# Mutating an antibody Fv against the XisI protein

The target is the XisI protein from Bacteroidota: MAKALKYEKAIINFLNEYSQIKPYGFKNVNNQVIIDKKNQHYQLIRVGWHERKHVHYAVFHFDIIDGKIWIQQNRTDRPVVDELVELGIPEKDIVVACFTPVEMPEQAAA

The starting Fv, with its heavy (HC) and light (LC) chains each numbered sequentially: VH: QVQLVESGPGRVKPSQTLSLTCTVSGDSISNGGYSQNWIRQPAGKELEWIGRISHKGYTSYNPSLKSRVTISVDRSKNEFSLTLNSVTAADTAVYFCGRSFDDGSFAYWGQGTLVTVSS VL: AIQMTQSPSTLSASVGDRVTITCRASQDIDLQLAWYQQKPGKAPKLLIYDASNLESGVPTRFSGSGSGTEFTLTISSLQPDDFASYYCQQGSYYSTFGRGTKVEIK

The predicted pose of the binder on its target:
């Protein structure tokens, strides 16, 4: 479906662009983009070691659920909603799910 | 070495507009790893975040100030600016520019500039 | 808007004391918490980012802990240079600071 492919392309392009930004203060930590197209899960994670601390966490986590983009994680100050809208995604198709509890449809849990 | 320097008038009359500029050296304000911020502190009081502008020009403002504040960039000068309308004595404070990474922490601060609102 | 409740507002201590400052967020902020030191007439200085990561050049007597809604800054053995004000800050979409803790000489 052209709508779902458009949303997926926008998410992947955003994550790939962001992955080029080196994390502040971390010398041995990299951004990794993880794409599960089949189940429509898209992440950017930070992985590595800061001194003796193991670093492994999601910076961004997006899902596509029932034709909408779910922002499951945004550990940044980036205004992701505004950035997606600029890319042509209607705000009504964007769910901010990382600040307060939001009920997920059953199939998104796969 | 990244440095931030605030500039602007030290005194503004009540009901008028406060305008400040922060000049960034040692890195581009277009660097996608960072956002540019304004923070203020009235004498002897707490730090108050005013707002932020991303490398792409998207702004976020403290809801208590949103109706009066504008933050903008001048990429050719590597500067960003604060405009605060309709000032009162309560807006007297030291104003800092600050540079945040994506976790929102401010590793870079200007020295601060005192702005006094008085007739 | 996420409110940051910092305690105590003022703390009297002697050189060598262990000092603990707490900060509570009104909602889960995971690890997105920073601590700053500020001396009179100066800009704040970043001490701790991401709740527990020590900023380069900051003495190891400073440490941060916590996650979710409750966070702690600890100074293991207070030094003369540590008498200052301390602020917590969450850095999500709308950044907010705690009201500060002034650490004074006893």
């Amino acid at each position: 479906m052209a709508k779902a492919l458009k949303y997926e392309k926008a998410i992947i392009n955003f994550l790939n662009e962001y992955s080029q930004i080196k994390p502040y203060g971390f010398k041995n930590v990299n951004n990794q983009v993880i794409i599960d197209k089949k189940n429509q899960h898209y992440q950017l994670i930070r992985v590595g070691w800061h001194e003796r601390k193991h670093v492994h966490y999601a910076v961004f986590h997006f899902d596509i659920i029932d034709g909408k983009i779910w922002i499951q994680q945004n550990r940044t100050d980036r205004p992701v909603v505004d950035e997606l809208v600029e890319l042509g995604i209607p705000e009504k198709d964007i769910v901010v799910a990382c600040f307060t509890p939001v009920e997920m449809p059953e199939q998104a849990a796969a | 070495q990244v440095q931030l320097v605030e500039s602007g008038p030290g005194r503004v009359k009540p009901s008028q507009t406060l305008s400040l500029t922060c000049t960034v050296s040692g890195d581009s304000i277009s660097n996608g790893g960072y956002s540019q911020n304004w923070i203020r502190q009235p004498a002897g009081k707490e730090l108050e975040w005013i707002g932020r502008i991303s490398h792409k020009g998207y702004t976020s403002y403290n809801p208590s100030l949103k109706s009066r504040v504008t933050i903008s960039v001048d990429r050719s000068k590597n500067e960003f600016s604060l405009t605060l309308n309709s000032v009162t004595a309560a807006d007297t404070a030291v104003y800092f520019c600050g540079r945040s990474f994506d976790d929102g922490s401010f590793a870079y601060w200007g020295q601060g500039t005192l702005v006094t609102v008085s007739s | 808007a996420i409110q940051m409740t910092q305690s105590p507002s003022t703390l009297s201590a002697s050189v060598g004391d262990r000092v603990t400052i707490t900060c509570r967020a009104s909602q889960d902020i995971d690890l997105q918490l920073a601590w700053y030191q500020q001396k009179p007439g100066k800009a704040p200085k970043l001490l701790i980012y991401d709740a527990s990561n020590l900023e380069s050049g900051v003495p190891t007597r400073f440490s941060g802990s916590g996650s979710g809604t409750e966070f702690t800054l600890t100074i293991s053995s207070l030094q003369p240079d540590d008498f200052a004000s301390y602020y917590c800050q969450q850095g999500s979409y709308y950044s907010t600071f705690g009201r500060g803790t002034k650490v004074e000489i006893k």

Every structure here is modeled, so each statement about binding is a prediction rather than a measurement.

## HC G33->R

HC G33, in CDR-H1, only grazes target I21. With arginine here, predicted binding is about the same, and the starting Fv remains the working design. The arginine rests against I21 and hydrogen-bonds to the target K22 backbone, so extra contacts alone need not bring a gain.

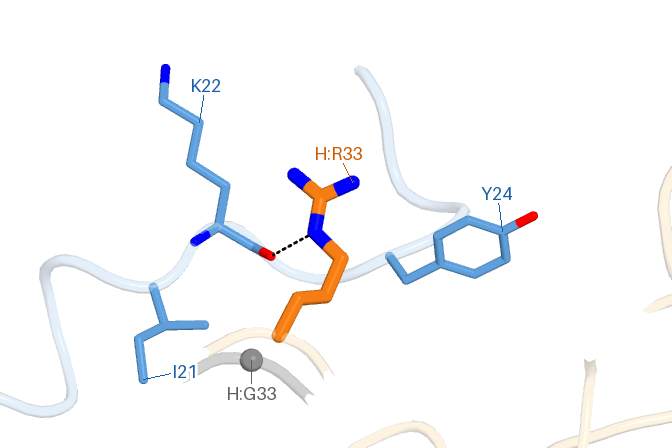
HC G33->R near target I21, K22 and Y24, with the old side chain gray, the new one orange and target residues blue. Each close-up shows one of several predicted models, with close polar atoms joined by dashes; only those that persist from model to model count as bonds in the text.

## LC Y93->K

LC Y93, in CDR-L3, lies against target P79. Lysine is predicted to stabilize the complex and enters the working design. It only brushes target D77, P79 and D82, while LC Y49 gains contact with target Y24. A positive charge near two aspartates may help even without a salt bridge.

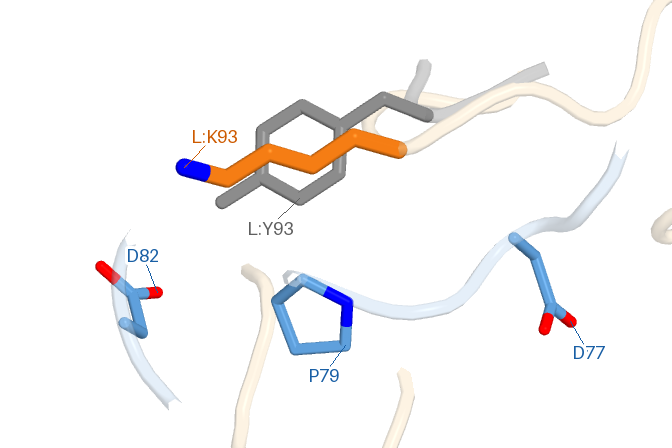
LC Y93->K with target D77, P79 and D82.

## HC S35->D

HC S35, in CDR-H1, makes marginal contact with target D77. The aspartate variant is expected to be a much weaker binder and is dropped. Two negative charges now sit close together, and HC S100 loses its hydrogen bond to D77. Repulsion is the likely cause.

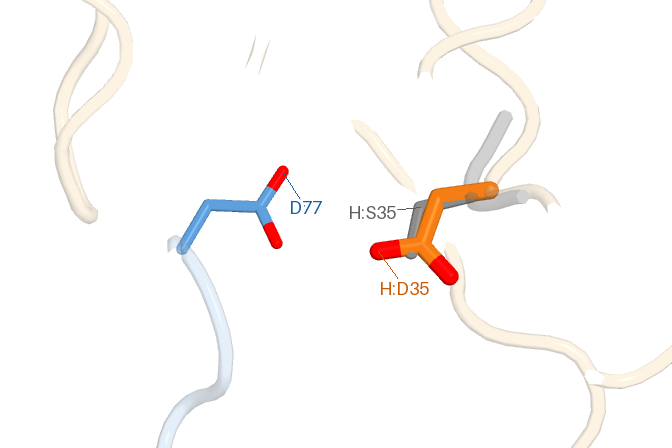
HC S35->D beside target D77.

## HC K56->S and LC D30->S

Both original residues form salt bridges: HC K56 (CDR-H2) with target E17, and LC D30 (CDR-L1) with target R75. Together the serines are predicted to destabilize the complex greatly, and neither is kept. HC S56 has no lasting target contact, while LC S30 touches and hydrogen-bonds to R75. The lost charge pairs probably matter, though this variant cannot separate their contributions.

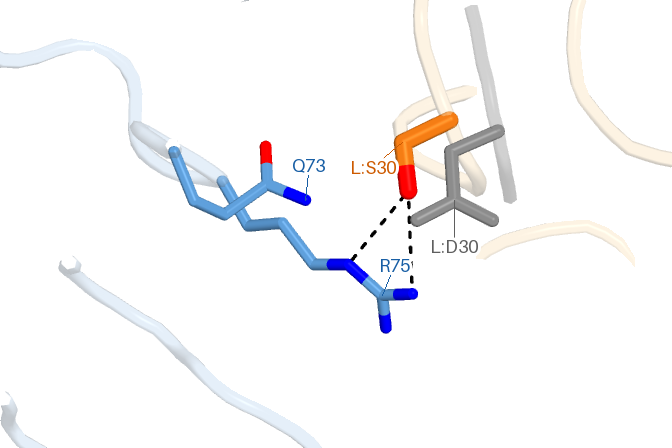
LC D30->S with target Q73 and R75.

## HC Y58->R

HC Y58, in CDR-H2, lies across target P79, E83 and E86. Arginine is expected to give a weaker binder, so tyrosine stays. The new side chain still meets P79 and E83 and forms a salt bridge with E86. Despite its acidity, this patch may suit a flat ring better than a flexible, charged chain.

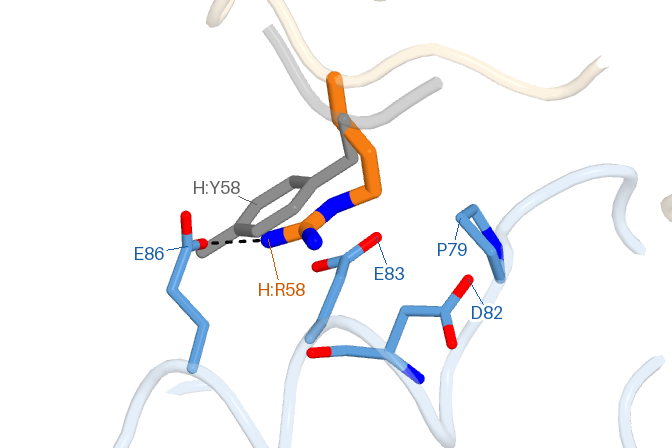
HC Y58->R with target P79, D82, E83 and E86.

## HC R52->N

HC R52, in CDR-H2, presses against target D77 and forms a salt bridge with it. The mutation is predicted to destabilize the complex and is set aside. Short, neutral asparagine scarcely reaches D77, suggesting that arginine's length and charge are useful here.

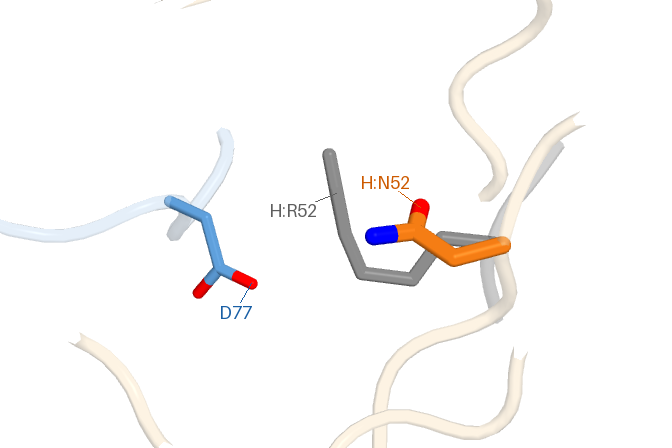
HC R52->N beside target D77.

## LC N53->Y

LC N53, in CDR-L2, hydrogen-bonds to target K53. A weaker binder is expected with tyrosine, so asparagine remains. The ring contacts target H50, K53 and V55, but the hydrogen bonds to K53 from this position and LC S52 both disappear. The added packing apparently fails to repay that loss.

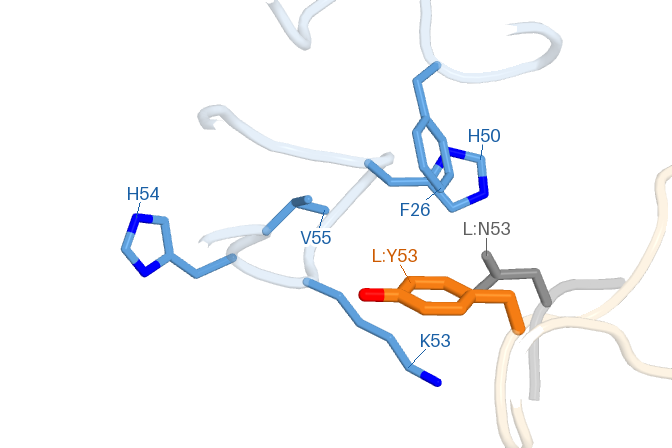
LC N53->Y with target F26, H50, K53, H54 and V55.

## HC Y58->F and HC F101->I

HC Y58 covers target P79, E83 and E86, while HC F101, in CDR-H3, leans on target Y24. The pair is predicted to stabilize the complex, and both mutations join the working design. HC F58 covers the same patch plus target D82, and HC I101 still meets Y24. HC K56 also ends up near the similarly charged target R78. The nonpolar side chains may fit better, but neither can be credited alone.

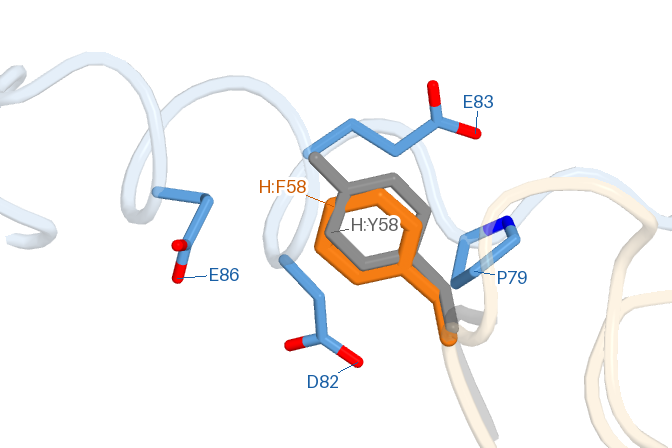
HC Y58->F with target P79, D82, E83 and E86.

## HC D102->E and LC D30->N

HC D102, in CDR-H3, touches target Y18 and T76, hydrogen-bonds to Y18, forms a salt bridge with target R46 and pairs backbones with target D77. LC D30 is salt-bridged to target R75. Predicted stability hardly changes, and neither mutation is adopted. HC E102 reproduces the aspartate's contacts. LC N30 still touches R75, and LC D50 takes over the salt bridge, possibly compensating.

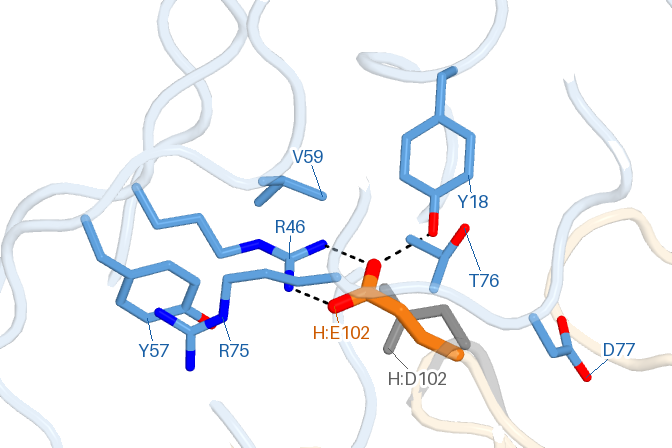
HC D102->E among target residues including Y18, R46, T76 and D77.

## HC D102->V

The side chain of HC D102 holds its hydrogen bond to target Y18 and salt bridge to target R46. Valine is expected to make a stronger binder and is carried forward. It gives up both, but nestles against target I21 and T76 and retains the backbone bond to target D77. HC G32 and HC S35 gain hydrogen bonds to target R78, and HC R52 gains one to the D77 backbone. Valine may avoid the cost of stripping water from a charge while letting neighboring loops settle.

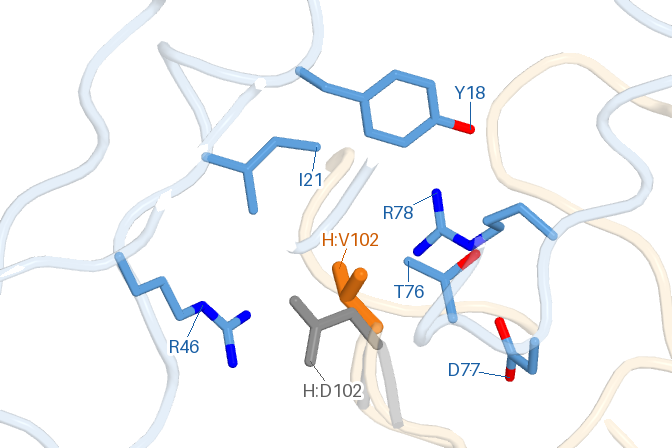
HC D102->V with target Y18, I21, R46, T76, D77 and R78.

## LC N53->S

LC N53 now touches target H50 as well as bonding to target K53. Serine leaves predicted binding essentially unchanged and is not kept. It only skims target F26, H50 and K53, while LC Y49 gains contact with F26. The asparagine's hydrogen bond thus seems dispensable, so tyrosine's earlier penalty may owe more to bulk or to disturbing LC S52.

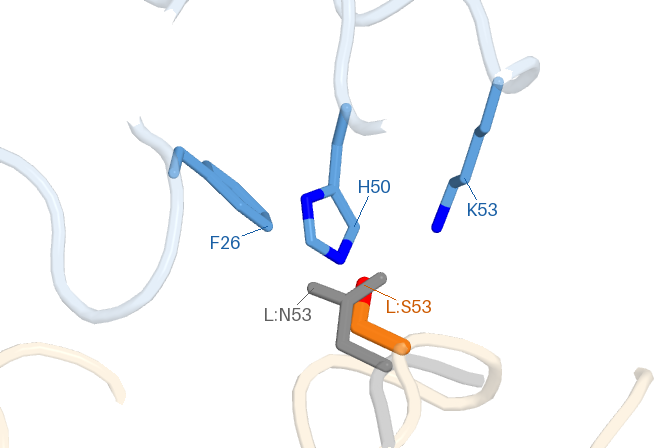
LC N53->S with target F26, H50 and K53.

## LC S92->T

LC S92, in CDR-L3, lightly touches target T76 and D77. The threonine variant is expected to bind about equally well, and the working design stands. Threonine also brushes target F99, and LC K93 gains a salt bridge with target D82. The position is probably too loosely engaged for one methyl group to matter.

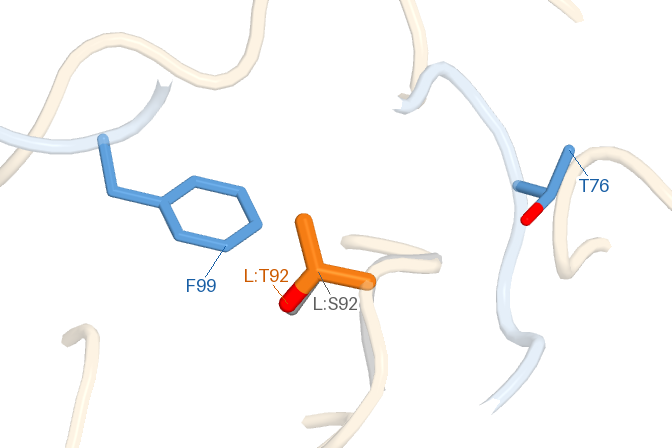
LC S92->T with target T76 and F99.

## LC S52->D

LC S52, in CDR-L2, hydrogen-bonds to target K53. Aspartate is predicted neither to stabilize nor to destabilize the complex, so serine stays. A salt bridge replaces the hydrogen bond, and LC K93 again pairs with target D82. The cost of desolvating the charges may cancel their attraction.

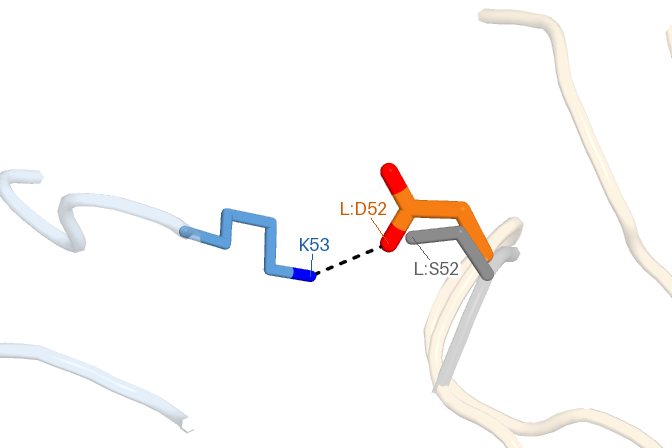
LC S52->D beside target K53.

## HC G32->T

HC G32, in CDR-H1, hydrogen-bonds through its backbone to target R78. No real change in binding is predicted with threonine, and glycine is retained. The backbone bond survives, the side chain meets target I21, and the LC gains polar contacts. The contacts do not explain why these additions bring no benefit.

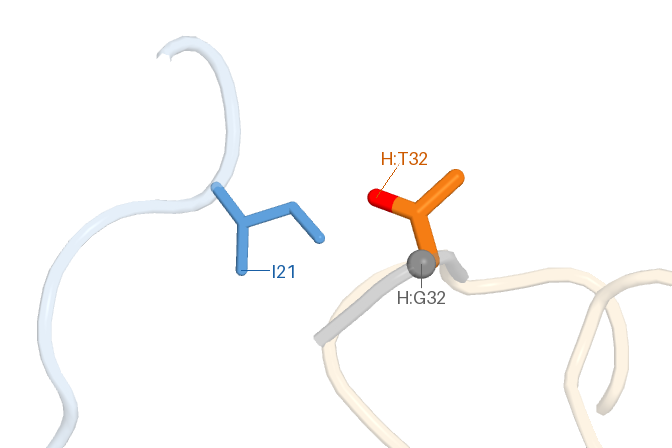
HC G32->T beside target I21.

## HC S100->W

HC S100, in CDR-H3, hydrogen-bonds to target D77. Tryptophan is predicted to destabilize the complex severely and is discarded. It finds no steady target partner. HC S35 and HC H55 lose their hydrogen bonds to target R78, and HC R52 loses its bond to the D77 backbone. Although HC S35 switches to D77, the large ring probably distorts this polar network.

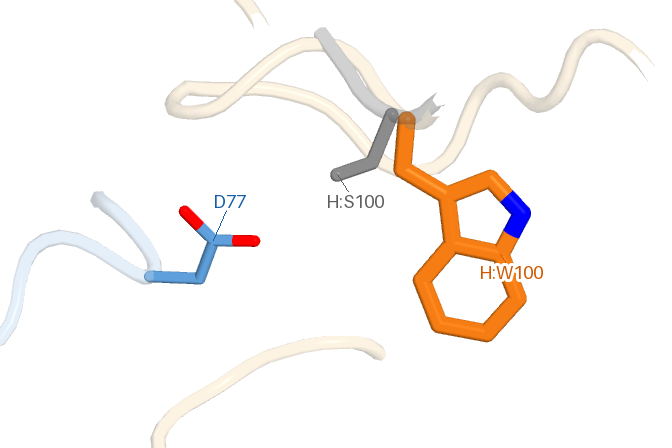
HC S100->W beside target D77.

## HC I101->F and HC A107->L

HC I101 and HC A107, both in CDR-H3, rest against target Y24. Enlarging both is expected to yield a weaker binder, so the working design is unchanged. Each still meets Y24, but HC F101 also reaches target I21, while HC V102 shifts from I21 to target Y18 and R78. Crowding is plausible, though either mutation could be responsible.

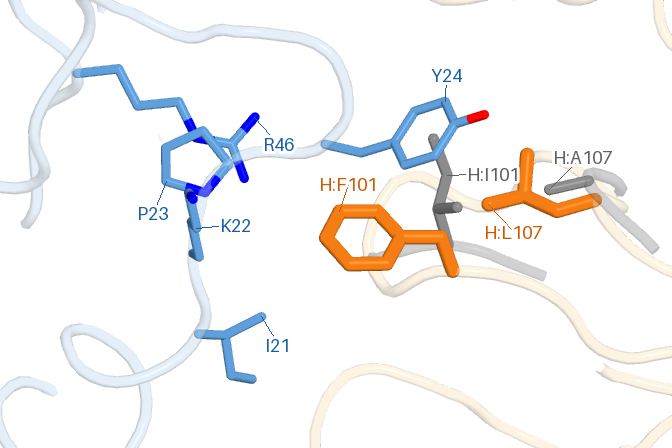
HC I101->F and HC A107->L with target I21, K22, P23, Y24 and R46.

## HC H55->E

HC H55, in CDR-H2, hydrogen-bonds to target R78. Predicted stability stays level with glutamate, which is not adopted. It forms no persistent target contact, despite a charge that could pair with R78. The histidine's bond probably contributes little.

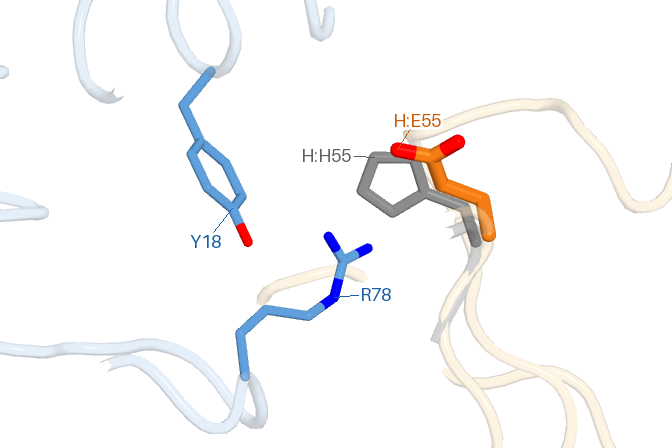
HC H55->E with target Y18 and R78.

## The final design and what the target wants

The best design carries HC Y58->F, HC F101->I, HC D102->V and LC Y93->K, and is expected to be a much stronger binder than the starting Fv.

Its sequence: VH: QVQLVESGPGRVKPSQTLSLTCTVSGDSISNGGYSQNWIRQPAGKELEWIGRISHKGFTSYNPSLKSRVTISVDRSKNEFSLTLNSVTAADTAVYFCGRSIVDGSFAYWGQGTLVTVSS VL: AIQMTQSPSTLSASVGDRVTITCRASQDIDLQLAWYQQKPGKAPKLLIYDASNLESGVPTRFSGSGSGTEFTLTISSLQPDDFASYYCQQGSKYSTFGRGTKVEIK

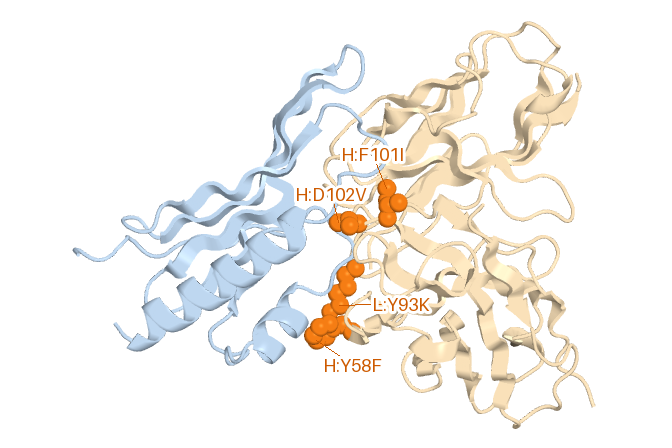
The final complex, with the target pale blue, the binder pale orange and side chains that differ from the start as orange spheres.

The predictions favor a polar network around target D77 and R78, with arginine at HC 52 and small, neutral hydrogen-bonding residues at HC 35 and HC 100. They also favor keeping the charges of HC K56, facing target E17 and E83, and LC D30, facing target R75, although these were only changed in paired mutations and LC D30 appears more replaceable. Lysine suits LC 93, near target D77 and D82.

The favored nonpolar contacts are an aromatic ring at HC 58 over target P79 and its acidic neighbors, valine at HC 102 against target I21 and T76, and the compact pairing of HC I101 and HC A107 at target Y24.

The predictions argue against a negative charge at HC 35, asparagine at HC 52, arginine at HC 58, large rings at HC 100 or LC 53, and enlarging HC 101 and HC 107 together. Fit appears to matter more here than added contacts or salt bridges.